The target is ClpS from Aphanothecaceae, an adapter protein that delivers substrates to the ATP-dependent Clp protease. The site spans a strand and loop running from L27 to S34, a helical stretch from M35 to V39, and another from Q51 to T63. It mixes hydrophobic side chains, notably three methionines, with acidic and polar ones.

Target sequence: MTTEVIEKRSTSSATVRKPAPRYRVLLHNDDFNSMEYVVQTLMQTVAGMTQPQAVDIMMEAHTNGTALVITCALEHAEFYCETLKNHGLTSSIEPDE

Starting nanobody (VHH): QVQLVESGGGLVQAGGSLRLSCAASGITSRILFMGWYRQAPGKERELVAGIIISTGITYYADSVKGRFTISRDNAKNTVYLQMNSLKPEDTAVYYCAAALSWRPGPDYWGQGTQVTVSS

Folding the sequences together gives this model.
Amino acid sequence: MTTEVIEKRSTSSATVRKPAPRYRVLLHNDDFNSMEYVVQTLMQTVAGMTQPQAVDIMMEAHTNGTALVITCALEHAEFYCETLKNHGLTSSIEPDE
Amino acid sequence: QVQLVESGGGLVQAGGSLRLSCAASGITSRILFMGWYRQAPGKERELVAGIIISTGITYYADSVKGRFTISRDNAKNTVYLQMNSLKPEDTAVYYCAAALSWRPGPDYWGQGTQVTVSS
Repeated sequence: MTTEVIEKRSTSSATVRKPAPRYRVLLHNDDFNSMEYVVQTLMQTVAGMTQPQAVDIMMEAHTNGTALVITCALEHAEFYCETLKNHGLTSSIEPDE
Repeated sequence: QVQLVESGGGLVQAGGSLRLSCAASGITSRILFMGWYRQAPGKERELVAGIIISTGITYYADSVKGRFTISRDNAKNTVYLQMNSLKPEDTAVYYCAAALSWRPGPDYWGQGTQVTVSS
């Protein structure tokens, strides 16, 4: 998991730094979109995502209401979230703790 | 509006096989997904395997990949779960389920069938 990096004021030899913030891209289910459309949209949106991976994510959202799509830097998370929303899906981002 | 009837459960020795069947009847044209959930004593019900009706695309939980196979007979509105290389941890009540939408959880459940795997 991402660790907190504490920047010390004393020297450049400080050994612990807060890692760059990462964000979780979440997908929320709905009763409008077909399961096959969700699978296809995930594969089109997230580079390198395979059909089994997209199915796993879609089914997690079906089962639990929400699924983690990917964890990434803020700019990419915002892109993924907006792209999913532009395709009619419900998505949000949150800091990776 | 949809009835699901499971069959094929029973007692089997570890390493053995069972085949579960789930027949759907009633107004089945709106079913998007059929699957199998299981619930062991003291545990929450978990999705084991499923199939997207329109495409035949399948899903498997990691704990059963390579050992379980879901299939469908479109003409009979029946799904099957072939369970091979069974382990004691597969012991559970297995429920057939059907969903009419992608929203949380299935809309219809079968009564469940007991699968017991002896060591």

Residues are numbered sequentially along each chain, without antibody-specific numbering. All structures and outcomes here are computed predictions, and none is a laboratory measurement. Each trial makes substitutions in the baseline, the best nanobody so far, and is compared with it.

## Trial 1: T55V/P104G

In the binder, T55 of CDR2 rests against target E36, and P104 of CDR3 against target N29. With both replaced, the variant is a poorer predicted binder. It has no reliable pose, so the effects of removing a hydroxyl and loosening the backbone cannot be separated.

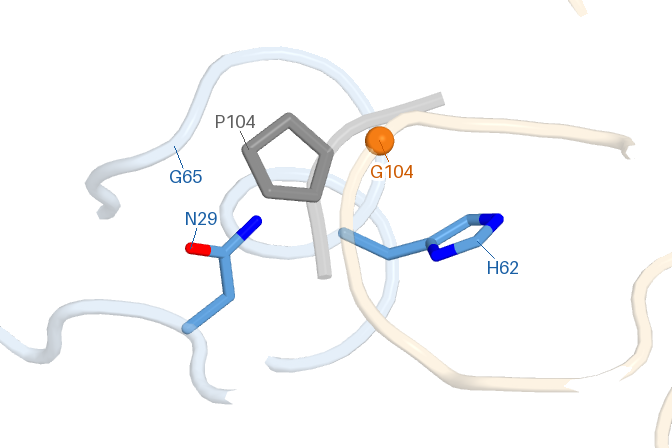
P104G near target N29, H62 and G65, with the old side chain gray, the new one orange and target residues blue. Only one of the repeated predictions is pictured each time, with dashes for its possible hydrogen bonds; the discussion ignores those that don't recur across predictions.

## Trial 2: T55F/W102N

Binder T55 touches target E36, while W102 in CDR3 lies among target L27, N29, D30, M35, V38, M58, A61 and H62. The variant scores far below the baseline. Its placement is uncertain, but asparagine probably cannot fill the space of an indole ring.

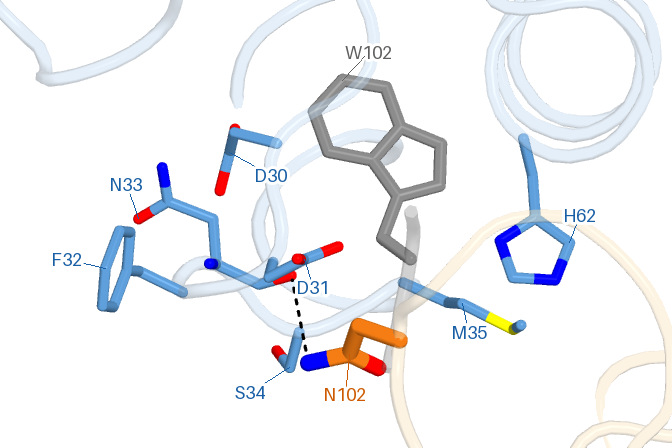
W102N beside target D30, D31, M35 and H62.

## Trial 3: T55Y/P104S

Tyrosine replaces the binder threonine beside target E36, and serine the proline beside target N29. The result is a much poorer predicted binder. No dependable pose emerges, though an aromatic ring may be too bulky at position 55.

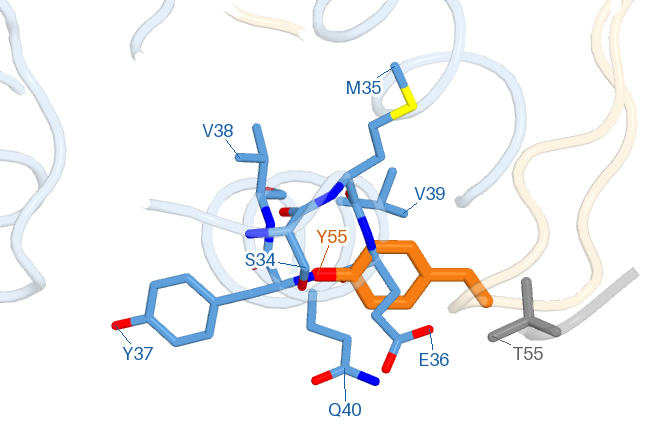
T55Y, overlaid on the baseline pose, near target M35, E36 and V39.

## Trial 4: P104D/G105K

Binder P104 touches target N29, and G105 forms a backbone-to-backbone hydrogen bond with target H62. This pair scores far below the baseline and cannot be placed confidently. Glycine may allow a close approach to H62 that lysine hinders.

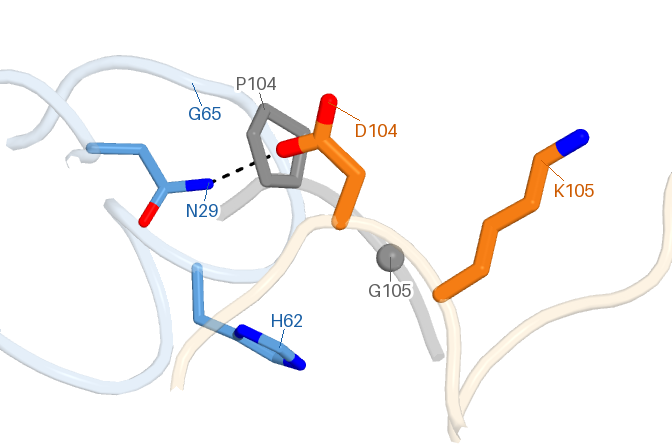
P104D/G105K near target N29, H62 and G65.

## Trial 5: F33Y/I57V

F33 in CDR1 covers target M35 and M59, and I57 in CDR2 meets target Q51. The variant is a poorer predicted binder, with no trustworthy pose. An added hydroxyl may sit badly among the methionines, although the shorter valine could also matter.

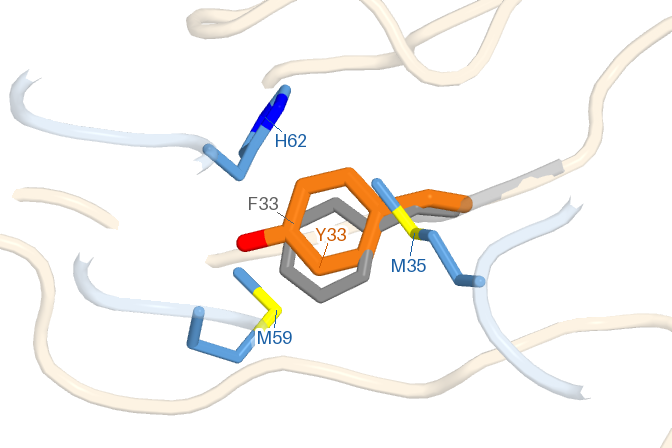
F33Y, overlaid on the baseline pose, near target M35, M59 and H62.

## Trial 6: R103Y/P104R

Binder R103 lies against target D31 and hydrogen-bonds through its backbone to D30 and H62, while P104 touches N29. The variant scores far below the baseline. The pose is unresolved, but moving the positive charge along the loop may separate it from the target's aspartates.

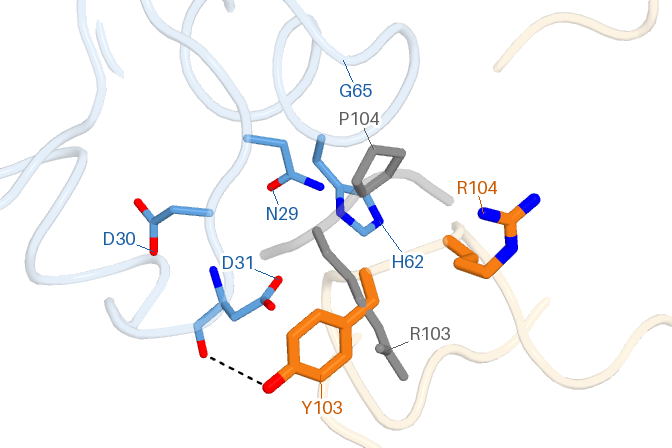
R103Y/P104R near target N29, D30, D31 and H62.

## Trial 7: I52Y/Y59V/R103Y

In CDR2, I52 touches target M35 and M58, and Y59 covers target V55, D56 and M59. Replacing these along with R103, the neighbor of target D30 and D31, gives a much poorer predicted binder. With three contacts altered and no firm pose, the cause remains open.

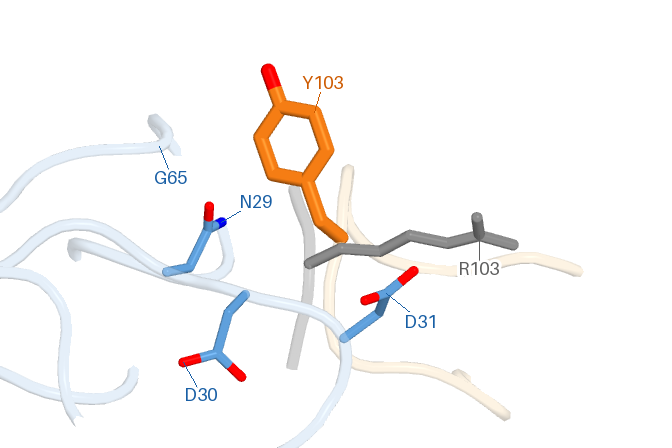
R103Y, overlaid on the baseline pose, near target N29, D30 and D31.

## Trial 8: F33A/R103K

Alanine replaces the binder ring against target M35 and M59, and lysine the arginine against target D31. The design scores far below the baseline, and its position is unclear. Lysine keeps the charge, so lost hydrophobic bulk or arginine's particular shape may be the issue.

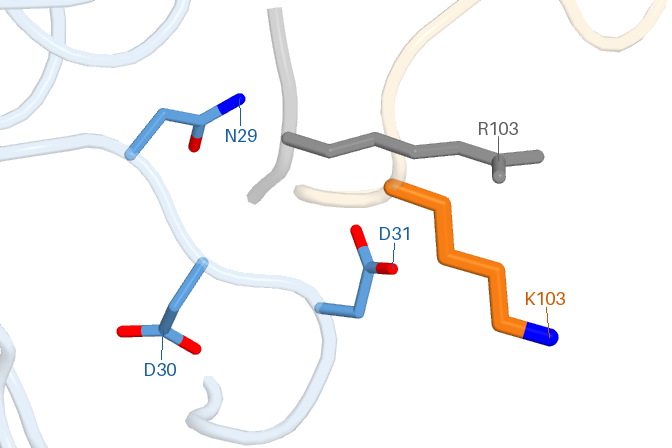
R103K near target N29, D30 and D31.

## Trial 9: F33Y/S54Q

Binder F33 contacts target M35 and M59, and S54 in CDR2 hydrogen-bonds to target E36. This combination is a poorer predicted binder and lacks a convincing pose. Glutamine can donate a hydrogen bond but may be too long here, and the tyrosine is again suspect.

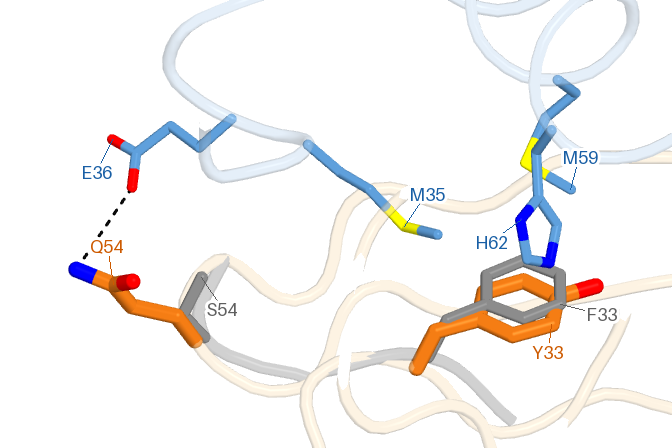
F33Y/S54Q near target M35, E36, M59 and H62.

## Trial 10: S54G/R103Y

These substitutions remove the binder hydroxyl bonded to target E36 and the arginine beside target D31. The variant scores far below the baseline. No pose can be trusted, but both changes plausibly deprive an acidic residue of a partner.

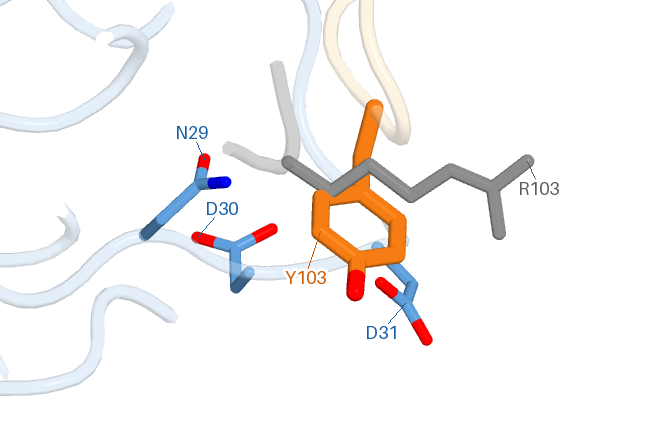
R103Y near target N29, D30 and D31.

## Trial 11: I57H/Y59R

Binder I57 meets target Q51, and Y59 lies across target V55, D56 and M59. A much poorer predicted binder results, without a settled pose. Arginine could in principle pair with D56, but may cover the hydrophobic part of this helix less well than a ring.

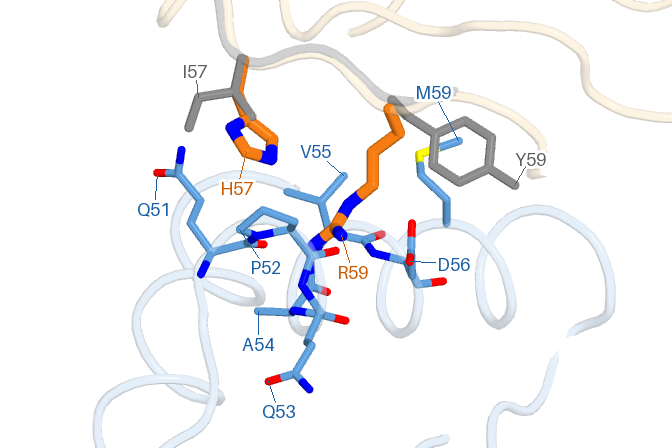
I57H/Y59R, overlaid on the baseline pose, near target Q51, V55, D56 and M59.

## Trial 12: I52F/S54T/R103K

Binder I52 contacts target M35 and M58, S54 bonds to E36, and R103 adjoins D30 and D31. The variant scores far below the baseline and cannot be positioned reliably. Each substitution keeps its chemical class, which suggests that shape matters at one or more of these positions.

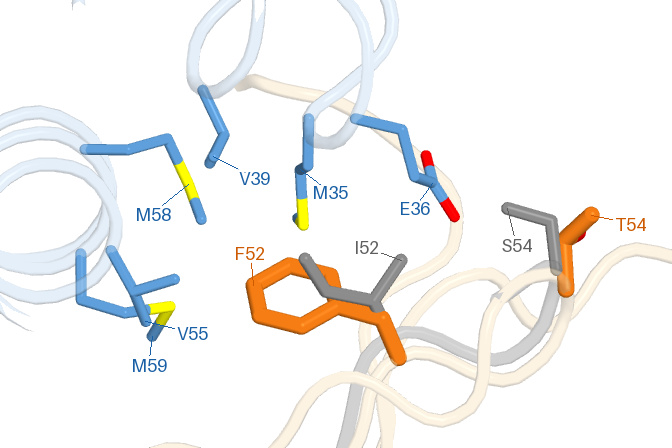
I52F/S54T near target M35, E36, V39 and M58.

## Trial 13: L32M/T55V

L32 in CDR1 has no consistent contact with the target, while T55 touches target E36. The variant is a much better predicted binder and becomes the baseline. Binder M32 now reaches target S34 and M35, and V55 still meets E36. Methionine's flexible, unbranched chain probably extends the interface. T55V also appeared in trial 1, which points toward M32 as the source of the gain without proving it.

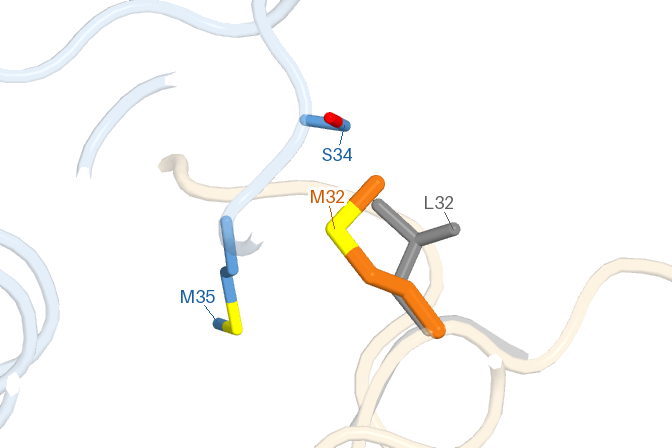
L32M beside target S34 and M35.

## Trial 14: Y59F/W102Y/R103T

Binder Y59 covers target V55, D56 and M59, and R103 adjoins D30 and D31. W102 occupies its pocket between target M35 and H62, now touching H28 too. The variant scores far below the baseline, with no reliable pose. Keeping rings at 59 and 102 is not enough in this combination, which also discards the arginine.

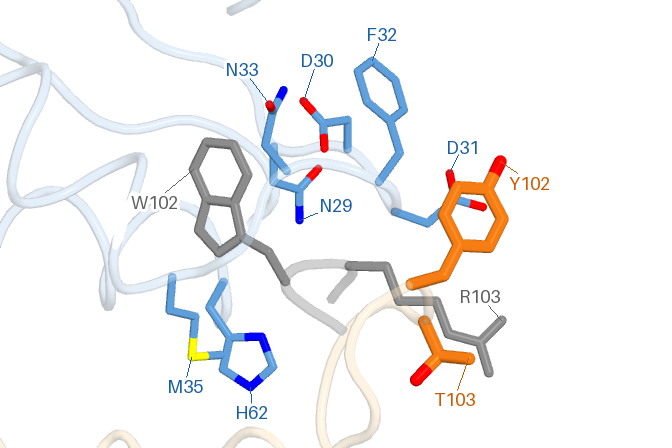
W102Y/R103T, overlaid on the baseline pose, near target N29, D30, D31, M35 and H62.

## Trial 15: T58Y/P106H

T58 in CDR2 only grazes target V55, as P106 in CDR3 does target H62. Replacing them yields a much poorer predicted binder. Neither new residue makes a lasting contact. Binder K65 also loses a salt bridge to target D56, and W102 loses target H28, suggesting that peripheral changes can shift the whole fit.

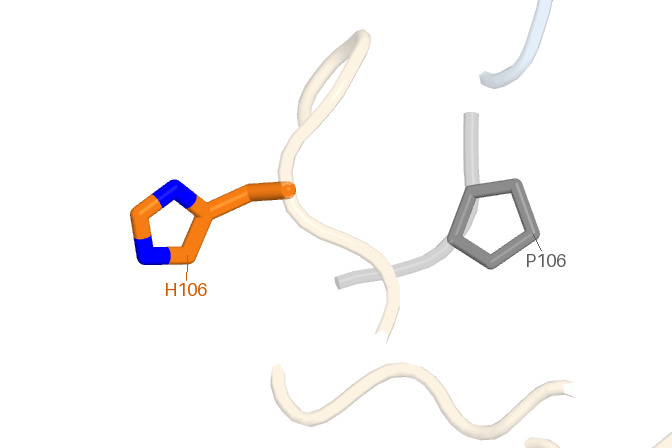
P106H, with the earlier binder overlaid on the new pose and no target residue near enough to draw.

## Trial 16: I52V/S54A

Binder I52 touches target M35 and M58, and S54 hydrogen-bonds to target E36. Trimming both side chains gives a design that scores far below the baseline. V52 keeps M35 but misses M58, A54 has no stable contact, and binder K65 again loses its salt bridge to target D56. The missing methyl and hydroxyl probably cost both packing and polar anchoring.

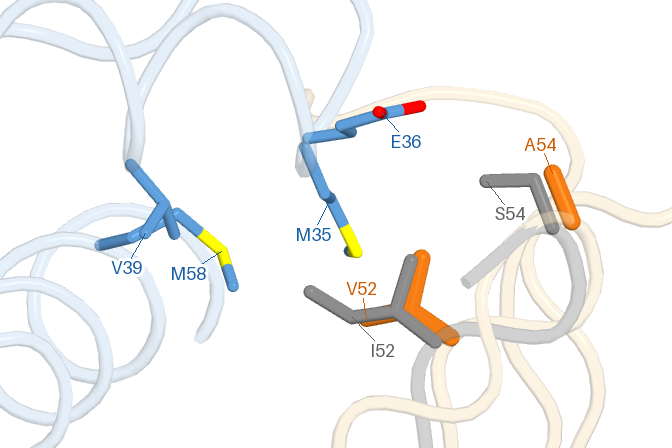
I52V/S54A near target M35, E36, V39 and M58.

## Trial 17: F33L/A99S

Binder F33 rests on target M35 and M59, while A99 in CDR3 just brushes target H62. This variant is a better predicted binder and is carried forward as the baseline. L33 retains both methionine contacts, and S99 gains a hydrogen bond to H62. Leucine seems to supply enough hydrophobic surface while serine adds a polar link, though their contributions are not separated.

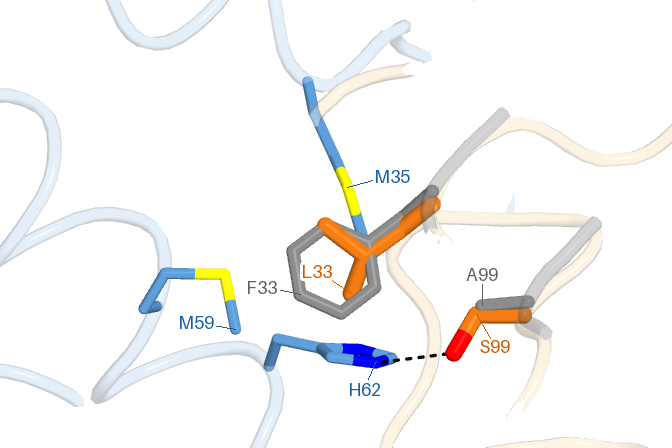
F33L/A99S near target M35, M59 and H62.

## Trial 18: S101N/W102F

S101 in CDR3 touches target D31. W102 fills its pocket as far as target L27 and H28, and hydrogen-bonds to the backbone of target M58. The variant scores below the baseline. N101 still meets D31, and F102 keeps most of the pocket, but loses L27, H28 and the hydrogen bonds to M58 and N29. The smaller ring, which lacks the indole NH, is the likelier cause.

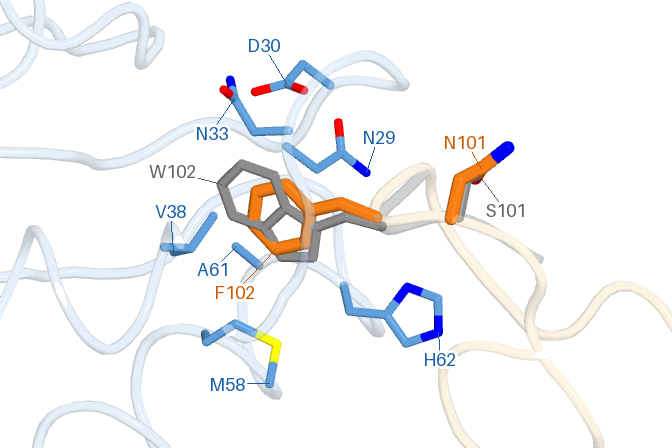
S101N/W102F near target N29, D30, V38, M58 and H62.

## Trial 19: V55T/I57P/P104D

Binder V55 touches target E36, I57 touches Q51, and P104 touches N29. The variant is a better predicted binder and becomes the baseline. The restored T55 and the new P57 keep their partners, while D104 only skims target N29 and H62.

Elsewhere, binder R103 gains a salt bridge to target D31 and contact with N29, and I52 reaches E36. Y59 loses target V55, and the backbone hydrogen bonds from W102 to N29 and from R103 to H62 disappear. The salt bridge may outweigh these losses, but no single substitution can be credited. Since D104 is tolerated here, G105K becomes the stronger suspect in trial 4.

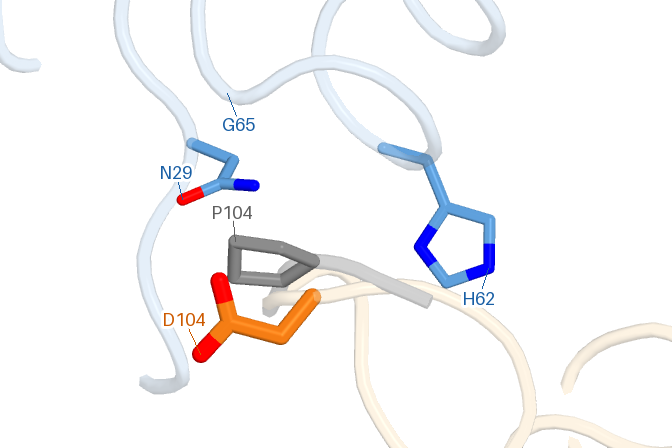
P104D near target N29, H62 and G65.

## The resulting design

The best design is that of trial 19, which differs from the start by L32M/F33L/I57P/A99S/P104D. It is a much better predicted binder than the starting nanobody, and its interface is modelled with confidence.

Final sequence: QVQLVESGGGLVQAGGSLRLSCAASGITSRIMLMGWYRQAPGKERELVAGIIISTGPTYYADSVKGRFTISRDNAKNTVYLQMNSLKPEDTAVYYCAASLSWRDGPDYWGQGTQVTVSS

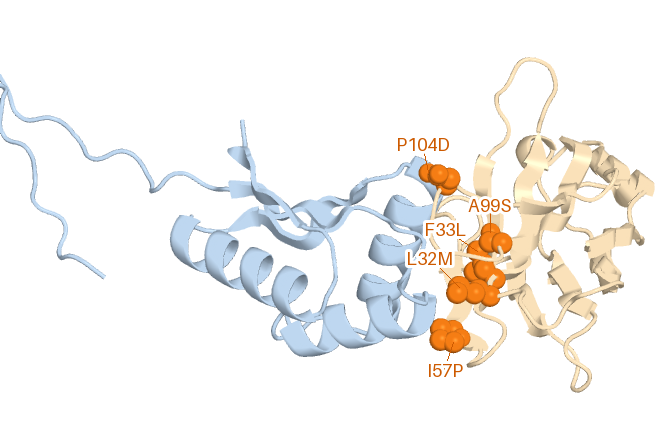
The final complex, with the target pale blue, the binder pale orange and side chains that differ from the start as orange spheres.

The predictions favor a CDR3 built around W102, whose indole fills the pocket lined by target L27, M35, V38, M58, A61 and H62 and bonds to the M58 backbone. Beside it, they favor R103 against the acidic D30 and D31, with S99 and G105 hydrogen-bonding to H62. The target's methionines suit medium-sized hydrophobic side chains: binder M32 on M35, L33 on M35 and M59, and I52 on M58. Binder Y59 covers target D56 and M59, and the small hydroxyl of S54 pairs with target E36.

Positions 55, 57 and 104 accept some variation. The predictions discourage shrinking W102, replacing R103, S54, Y59 or G105, resizing I52, putting tyrosine or alanine at 33, and placing rings at 55 or at 58 and 106. Because every trial combines substitutions, these preferences remain inferences about the individual positions.